Single mutations in a minibinder modelled against YhcF

The binder covered a largely helical, arginine-rich surface of YhcF, a GntR-family DNA-binding transcriptional regulator from Bacillales, together with the neighbouring strands and loops. All structures and effects on binding described here came from computational prediction, and none was measured.

Target sequence: MSVQFDPTKAIYAQIADYYYQQICSCALAPGEKLPSVRETAQKLQVNPNTVSRSYLEMDRDGVTFSKRGQGTFVTTDLTVIANLKKTLAKKQMEDCVAYLRKLGYNNEDMVHALKQLLQEEKGT

Starting binder, 83 residues: MVEEAKKLEKFIKNPNLTLSQFDAYLEKFLDAFFEQEFSREEMRKILETLKRAYKVFEEKFGTNERSFRDLKFIIGFLEEELQ

A model of the two together, with the target as the first chain:
């Protein structure tokens, strides 16, 4: 999956979101080692300092931890991962609801539209 | 950023410095650090200076503070870049 960055937003936050999605989906399992800062910088074509900032923010959030000389690892605390998933999903849903209200959707309209969308994806 | 790292080391060596004062200063240092690119020589100078600040921080405040982990992280990053 290619990563497309919005240049008007902090790239280091978008890199963190990229990894958070993999952690929440368990594409990166608890305790698994993340690519090194250099490897991520090469893969995503970004400055290593920007990647390092992103890794620091994930460490500050408790989602990853660092072992000096060994790299950066996904937390083994499943509660942290569950809370991260909940927080990320809630933000996306809040943004979606706010936008649909601007279009005149009520709650029943939103539920119907989501159900219809999900049925279309099953047929894709 | 070599000069800012030297100021950070001087700051942590101040015997009257509180932890919250250092935390605030380190945050400003990190903001500037992540917005710049460095030559290998600049990285070496920053790394050696931060290692000294790290040792002083450990002696004054111990290892259970966020700023200790932040210093440890940046030192590890610079060490990897200089390999």
């Amino acid at each position: 999956m290619s990563v497309q960055f919005d240049p008007t937003k902090a790239i280091y936050a978008q890199i963190a979101d990229y990894y958070y999605q993999q952690i929440c989906s368990c594409a990166l399992a608890p305790g698994e080692k993340l690519p090194s800062v250099r490897e991520t910088a090469q893969k995503l074509q970004v400055n290593p300092n920007t990647v390092s900032r992103s890794y620091l923010e994930m460490d500050r959030d408790g989602v990853t931890f660092s072992k000096r000389g060994q790299g950066t690892f996904v937390t083994t605390d499943l509660t942290v991962i569950a809370n991260l998933k909940k927080t990320l999903a809630k933000k996306q849903m809040e943004d979606c609801v706010a936008y649909l209200r601007k279009l005149g959707y009520n709650n029943e309209d939103m539920v119907h539209a989501l159900k219809q969308l999900l049925q279309e994806e099953k047929g894709t | 950023m070599v000069e800012e790292a030297k100021k950070l080391e001087k700051f942590i060596k101040n015997p009257n410095l509180t932890l919250s004062q250092f935390d605030a200063y380190l945050e400003k240092f990190l903001d500037a650090f992540f917005e710049q690119e460095f030559s290998r020589e600049e990285m070496r100078k920053i790394l050696e200076t931060l290692k000294r600040a790290y040792k002083v921080f450990e002696e004054k405040f111990g290892t259970n503070e966020r700023s200790f982990r932040d210093l440890k992280f940046i030192i590890g990053f610079l060490e990897e870049e200089l390999q």

The starting design met the target mainly through its second and fourth helices. Binder F34, F73 and F77 covered a patch made up of target V37, S52, R53, Y55 and L56. Around it, salt bridges joined binder E27 and D70 to target R60, binder D31 to target R53, binder R69 to target D59, and binder E79 to target R68. Each variant carried one mutation and was compared with the parent sequence, meaning the best design at that point.

The F73V variant, modelled in complex with the target, was seemingly a stronger binder. The phenylalanine, on helix 4, had rested against target S52, Y55 and L56, whereas valine lay against L56 and D59. Binder D70 now reached target L56, and binder K72 and I75 met target R68, although the salt bridge from binder D31 to target R53 was lost. The smaller side chain may have let helix 4 settle more closely along the surface. F73V was carried forward.

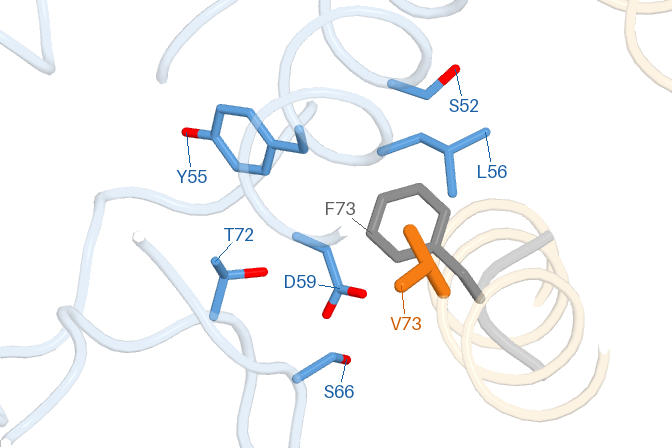
Binder mutation F73V, with the old side chain in gray, the new one in orange, and target S52, Y55, L56, D59, S66 and T72 in blue. Each close-up shows one of several predicted models, with close polar atoms joined by dashes; only those that persist from model to model count as bonds in the text.

The I74Y variant was predicted to bind the target worse. Isoleucine at this helix 4 position had only grazed target L56. Tyrosine packed against it, but binder F34 lost its own contact with that leucine. New contacts from binder E80 to target K33 and from binder E81 to target R38 apparently did not compensate, and the bulky ring may have disturbed packing that was already useful. I74 was retained.

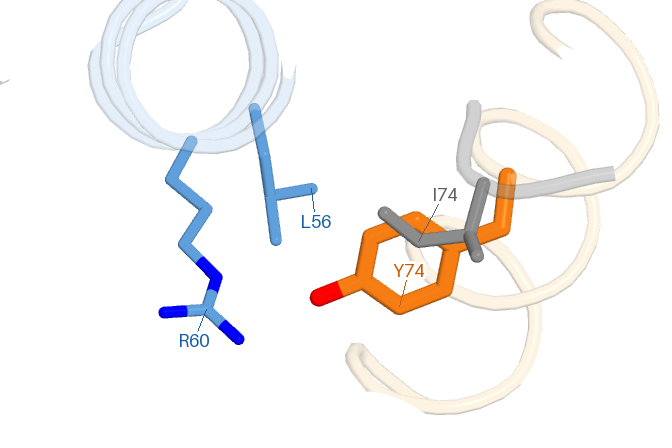
Binder mutation I74Y beside target L56 and R60.

Carrying V73L, the binder was essentially unchanged in predicted binding relative to the parent sequence. Leucine touched target L56 and D59, as valine had. Binder K72 and I75 came away from target R68, while binder E37 gained packing against target N47. Either aliphatic side chain seemed to suit the site, and valine stayed.

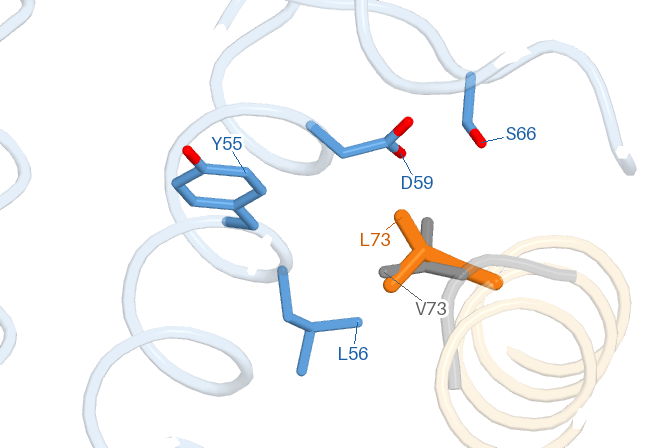
Binder mutation V73L with target Y55, L56, D59 and S66.

The R66Q variant, modelled on the target, seemed no different as a binder. This helix 4 arginine had lain against target R60, placing two positive charges close together. Glutamine kept the packing without the charge, so the repulsion may have cost little to begin with. The mutation was not adopted.

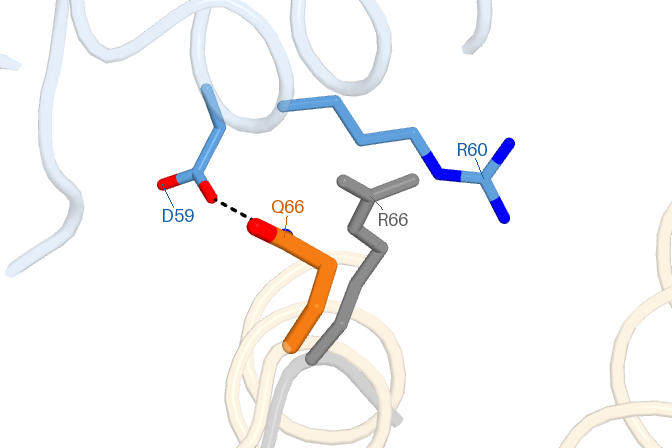
Binder mutation R66Q near target D59 and R60.

The D70L variant was predicted to bind far worse. Aspartate, on helix 4, had formed a salt bridge with target R60 and packed against L56, despite lying near the like-charged target D59. With leucine, the binder could not be placed reliably on the target, so no new contacts could be described. Loss of the charge pair, perhaps compounded by nonpolar bulk among charged groups, was a plausible cause. D70 was retained.

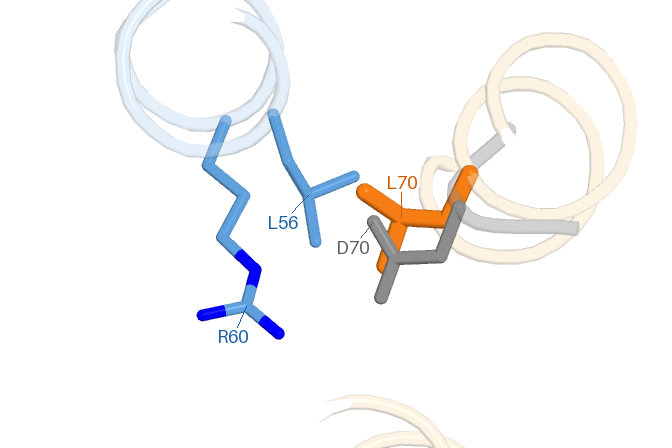
Binder mutation D70L with target L56 and R60.

With E37D, computed binding remained about level with that of the parent sequence. Glutamate, in the loop after helix 2, had hydrogen-bonded to target N47. Aspartate, one methylene shorter, only brushed N47 and N49, which suggested that the bond contributed little. The parent sequence was kept.

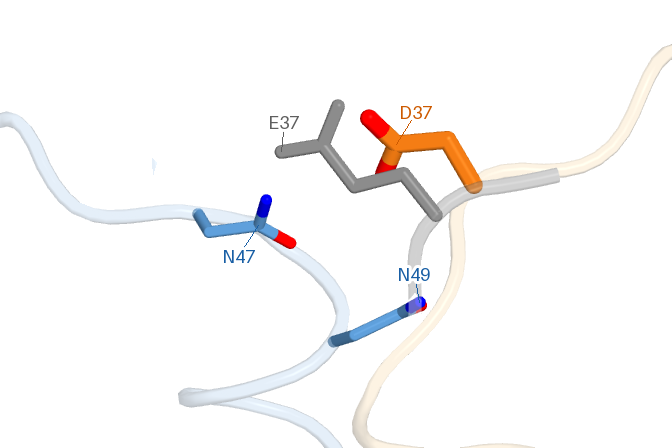
Binder mutation E37D beside target N47 and N49.

The modelled E80V variant appeared neither stronger nor weaker as a binder. Glutamate, near the end of helix 4, had made only glancing contact with target S36, V37 and R38. Valine rested against target G69 instead, but this small peripheral contact brought no evident benefit, and E80 stayed.

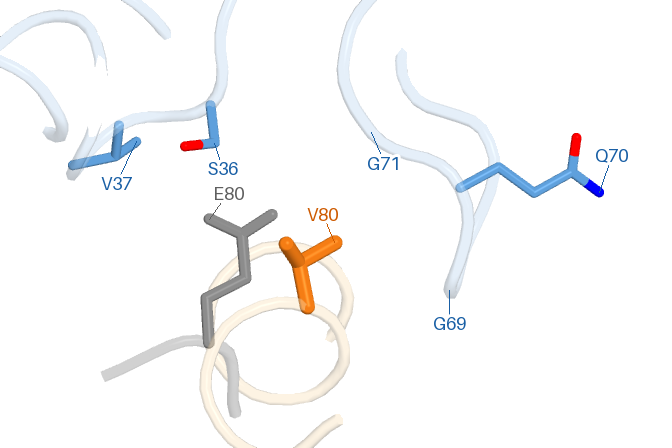
Binder mutation E80V with target S36, V37, G69, Q70 and G71.

The E80H variant was expected to bind the target less well. Histidine skimmed target S36 and R38, much as glutamate had, and the contacts did not explain the decline. Loss of the negative charge alone was an unlikely cause, because valine had been tolerated. The mutation was set aside.

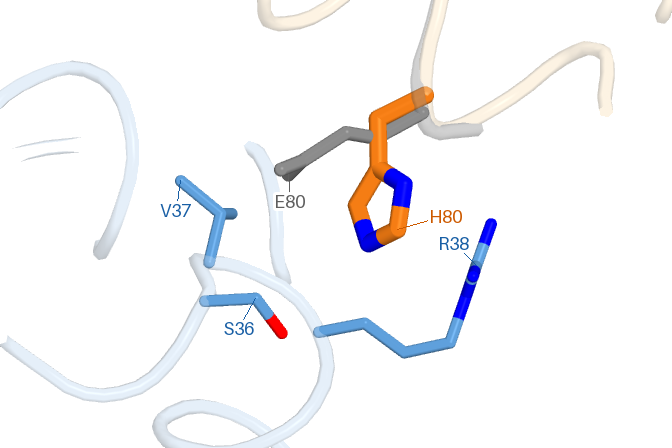
Binder mutation E80H near target S36, V37 and R38.

Carrying F33Y, the binder was improved in predicted binding over the parent sequence. Phenylalanine, on helix 2, had scarcely reached target N49 and S52. Tyrosine packed against N49 and made a backbone hydrogen bond to it, while binder E37 gained packing against target N47. A ring bearing a hydroxyl may have suited this polar, asparagine-lined edge better than a wholly nonpolar one. F33Y joined F73V in the parent sequence.

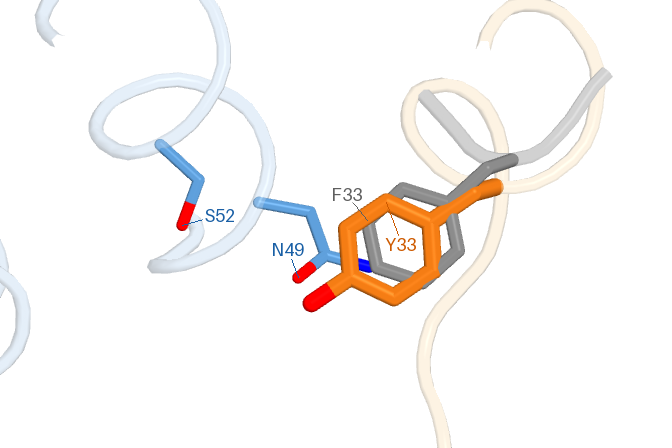
Binder mutation F33Y beside target N49 and S52.

The D70A variant, modelled in the complex, was seemingly a weaker binder. Alanine could not form the salt bridge to target R60 and was left with only marginal contact to it and to L56. Because a small side chain also fared poorly here, crowding alone seemed unlikely to account for the sensitivity of this position. Aspartate was kept.

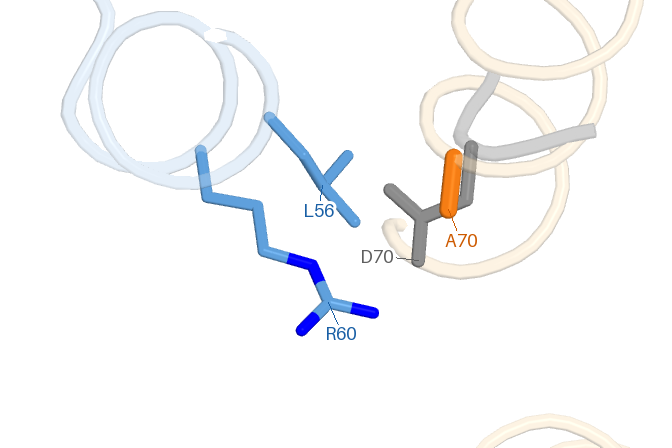
Binder mutation D70A with target L56 and R60.

The E37T variant was predicted to bind about as well as the parent sequence. Threonine gave up both the hydrogen bond and the packing that glutamate had made with target N47, and binder I75 lost contact with target R68. As with E37D, the interaction of this loop side chain appeared dispensable. The mutation was not carried forward.

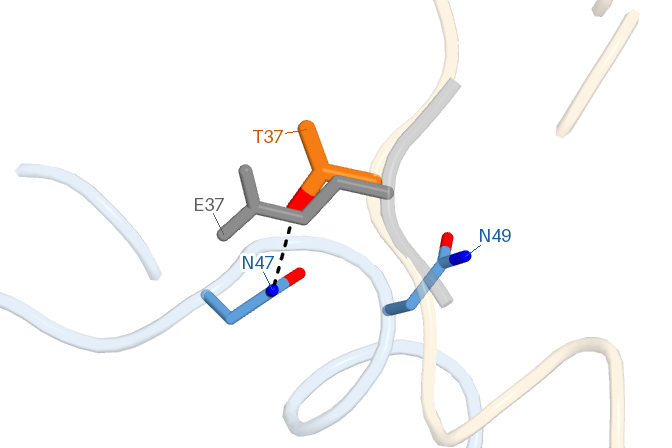
Binder mutation E37T near target N47 and N49.

With E81Q, the binder showed no clear change in computed binding. The salt bridge from this helix 4 residue to target R38 gave way to a backbone hydrogen bond with the same arginine. Binder Y33 gained a hydrogen bond to target N49 and binder I74 met target L56, while binder I75 left target R68. These exchanges may have roughly cancelled, and E81 was retained.

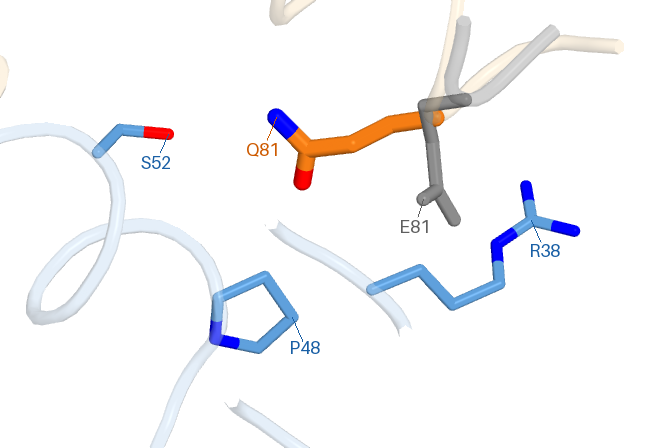
Binder mutation E81Q with target R38, P48 and S52.

The L30M variant, as modelled, was seemingly no different as a binder. Both leucine and the more flexible methionine, on helix 2, lay at the fringe of target L56 and R60 without packing closely. A salt bridge appeared between binder E80 and target K33, with no apparent advantage. L30 stayed.

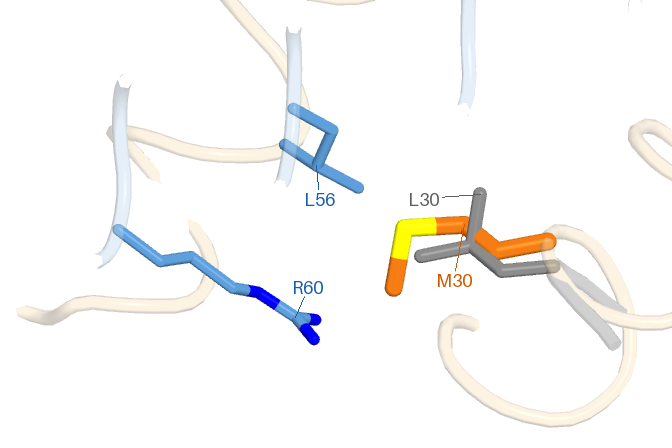
Binder mutation L30M near target L56 and R60.

The K72E variant was predicted to bind the target better. Both side chains, on helix 4, lay against target R68, but the mutation put a negative charge beside that arginine in place of a positive one. This probably improved the local electrostatics, although no salt bridge was seen between them. Elsewhere, binder Y33 gained a hydrogen bond to target N49, binder R69 gained one to the backbone of target S66, and binder V73 shifted its contact from target D59 to S66. Binder D70 also no longer sat close to the like-charged target D59, so the benefit may have been spread across the interface. K72E was carried forward.

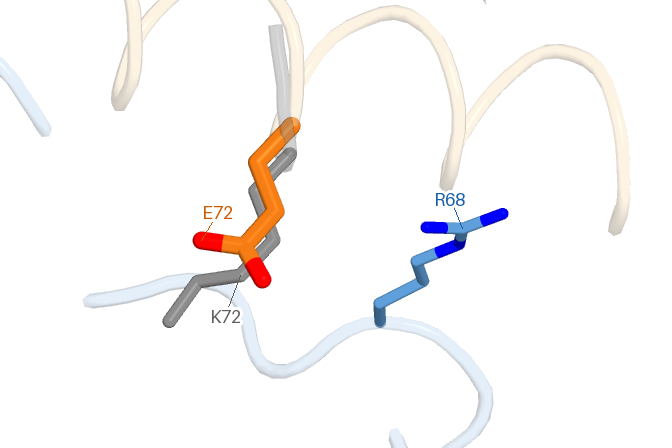
Binder mutation K72E beside target R68.

Carrying F34Q, the binder roughly matched the new parent sequence in predicted binding. The helix 2 phenylalanine had covered target S52, R53 and L56, whereas glutamine lay against Y12 and R53 and made a backbone hydrogen bond to T50. Binder E27, L30 and Q36 gained contacts with target R53, L56 and N47, respectively, while binder E37 lost its hold on target N47 and binder I75 left target R68. The rearranged contacts seemed to make up for the missing ring without surpassing it, and F34 was kept.

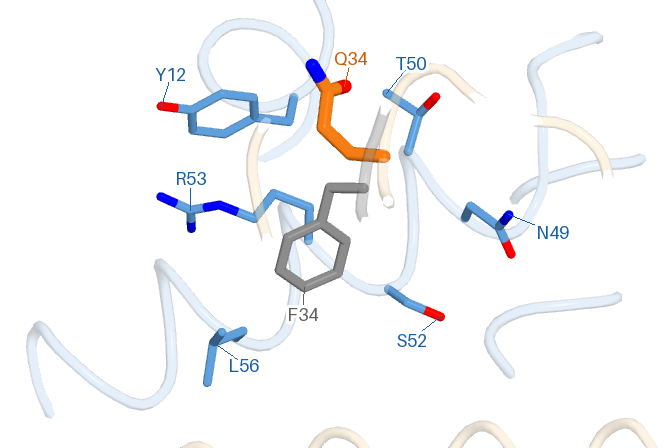
Binder mutation F34Q with target Y12, N49, T50, S52, R53 and L56.

The R69Q variant, modelled with the target, appeared to be a weaker binder. Arginine had reached from helix 4 to form a salt bridge with target D59 and a hydrogen bond with the backbone of S66. The shorter, neutral glutamine made no lasting contact. Binder V73 and F77 also lost their packing against target S66, with V73 returning to target D59, suggesting that the arginine helped to position the helix. R69 was retained.

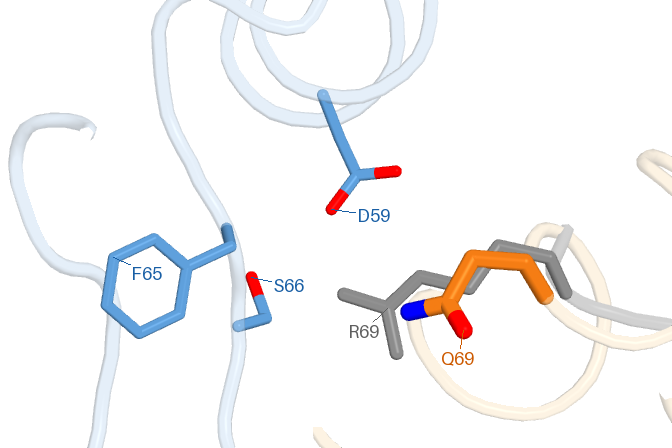
Binder mutation R69Q near target D59, F65 and S66.

The D70N variant was expected to bind worse than the parent sequence. Asparagine, close to aspartate in size and shape, preserved the packing against target L56 but lost the salt bridge to R60. The like-charge contact between binder R66 and target R60 also disappeared, without offsetting the loss. Of the mutations at this position, this one pointed most directly to a need for the negative charge. It was not adopted.

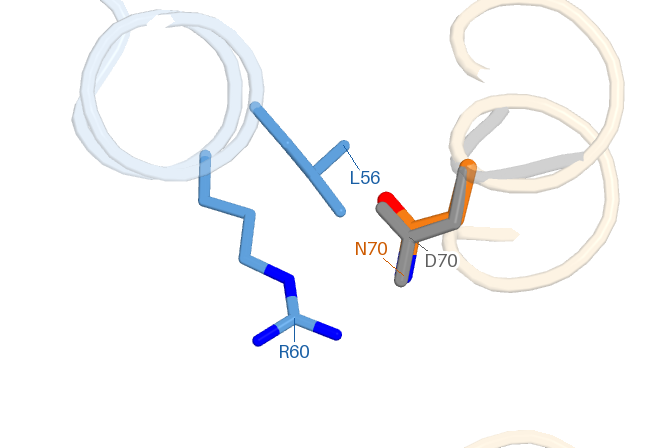
Binder mutation D70N with target L56 and R60.

The best design overall combined F73V, F33Y and K72E. It was predicted to bind far better than the starting design, and its interface was modelled with confidence.

Final binder: MVEEAKKLEKFIKNPNLTLSQFDAYLEKFLDAYFEQEFSREEMRKILETLKRAYKVFEEKFGTNERSFRDLEVIIGFLEEELQ

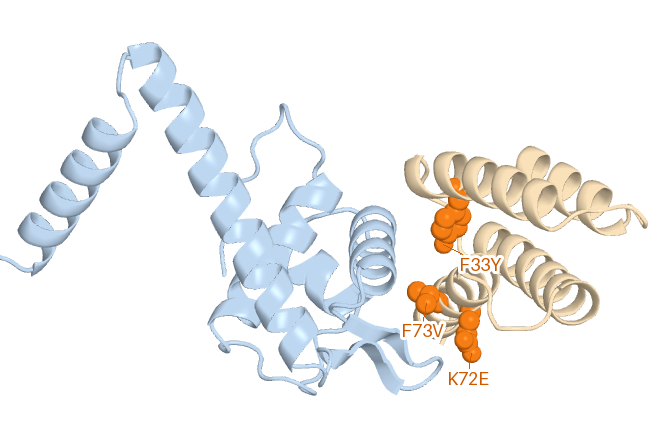
The whole final complex, with the target in pale blue, the binder in pale orange, and binder side chains Y33, E72 and V73 as orange spheres.

Taken together, the predictions favored a binder held by two charge pairs on helix 4: an aspartate at position 70 facing target R60, and an arginine at position 69 reaching target D59 and the backbone of S66. They also favored an aliphatic valine or leucine at binder position 73 against target L56, glutamate over lysine at position 72 beside target R68, and tyrosine at position 33 against target N49. Binder F77 supplied broad packing, and binder E27 and E79 paired with target R60 and R68, respectively, but these three were never varied. Binder positions 30, 34, 37, 66 and 81 tolerated the substitutions tried. The predictions disfavored neutral replacements for binder R69 or D70, above all leucine at 70, as well as phenylalanine at 73, tyrosine at 74 and histidine at 80.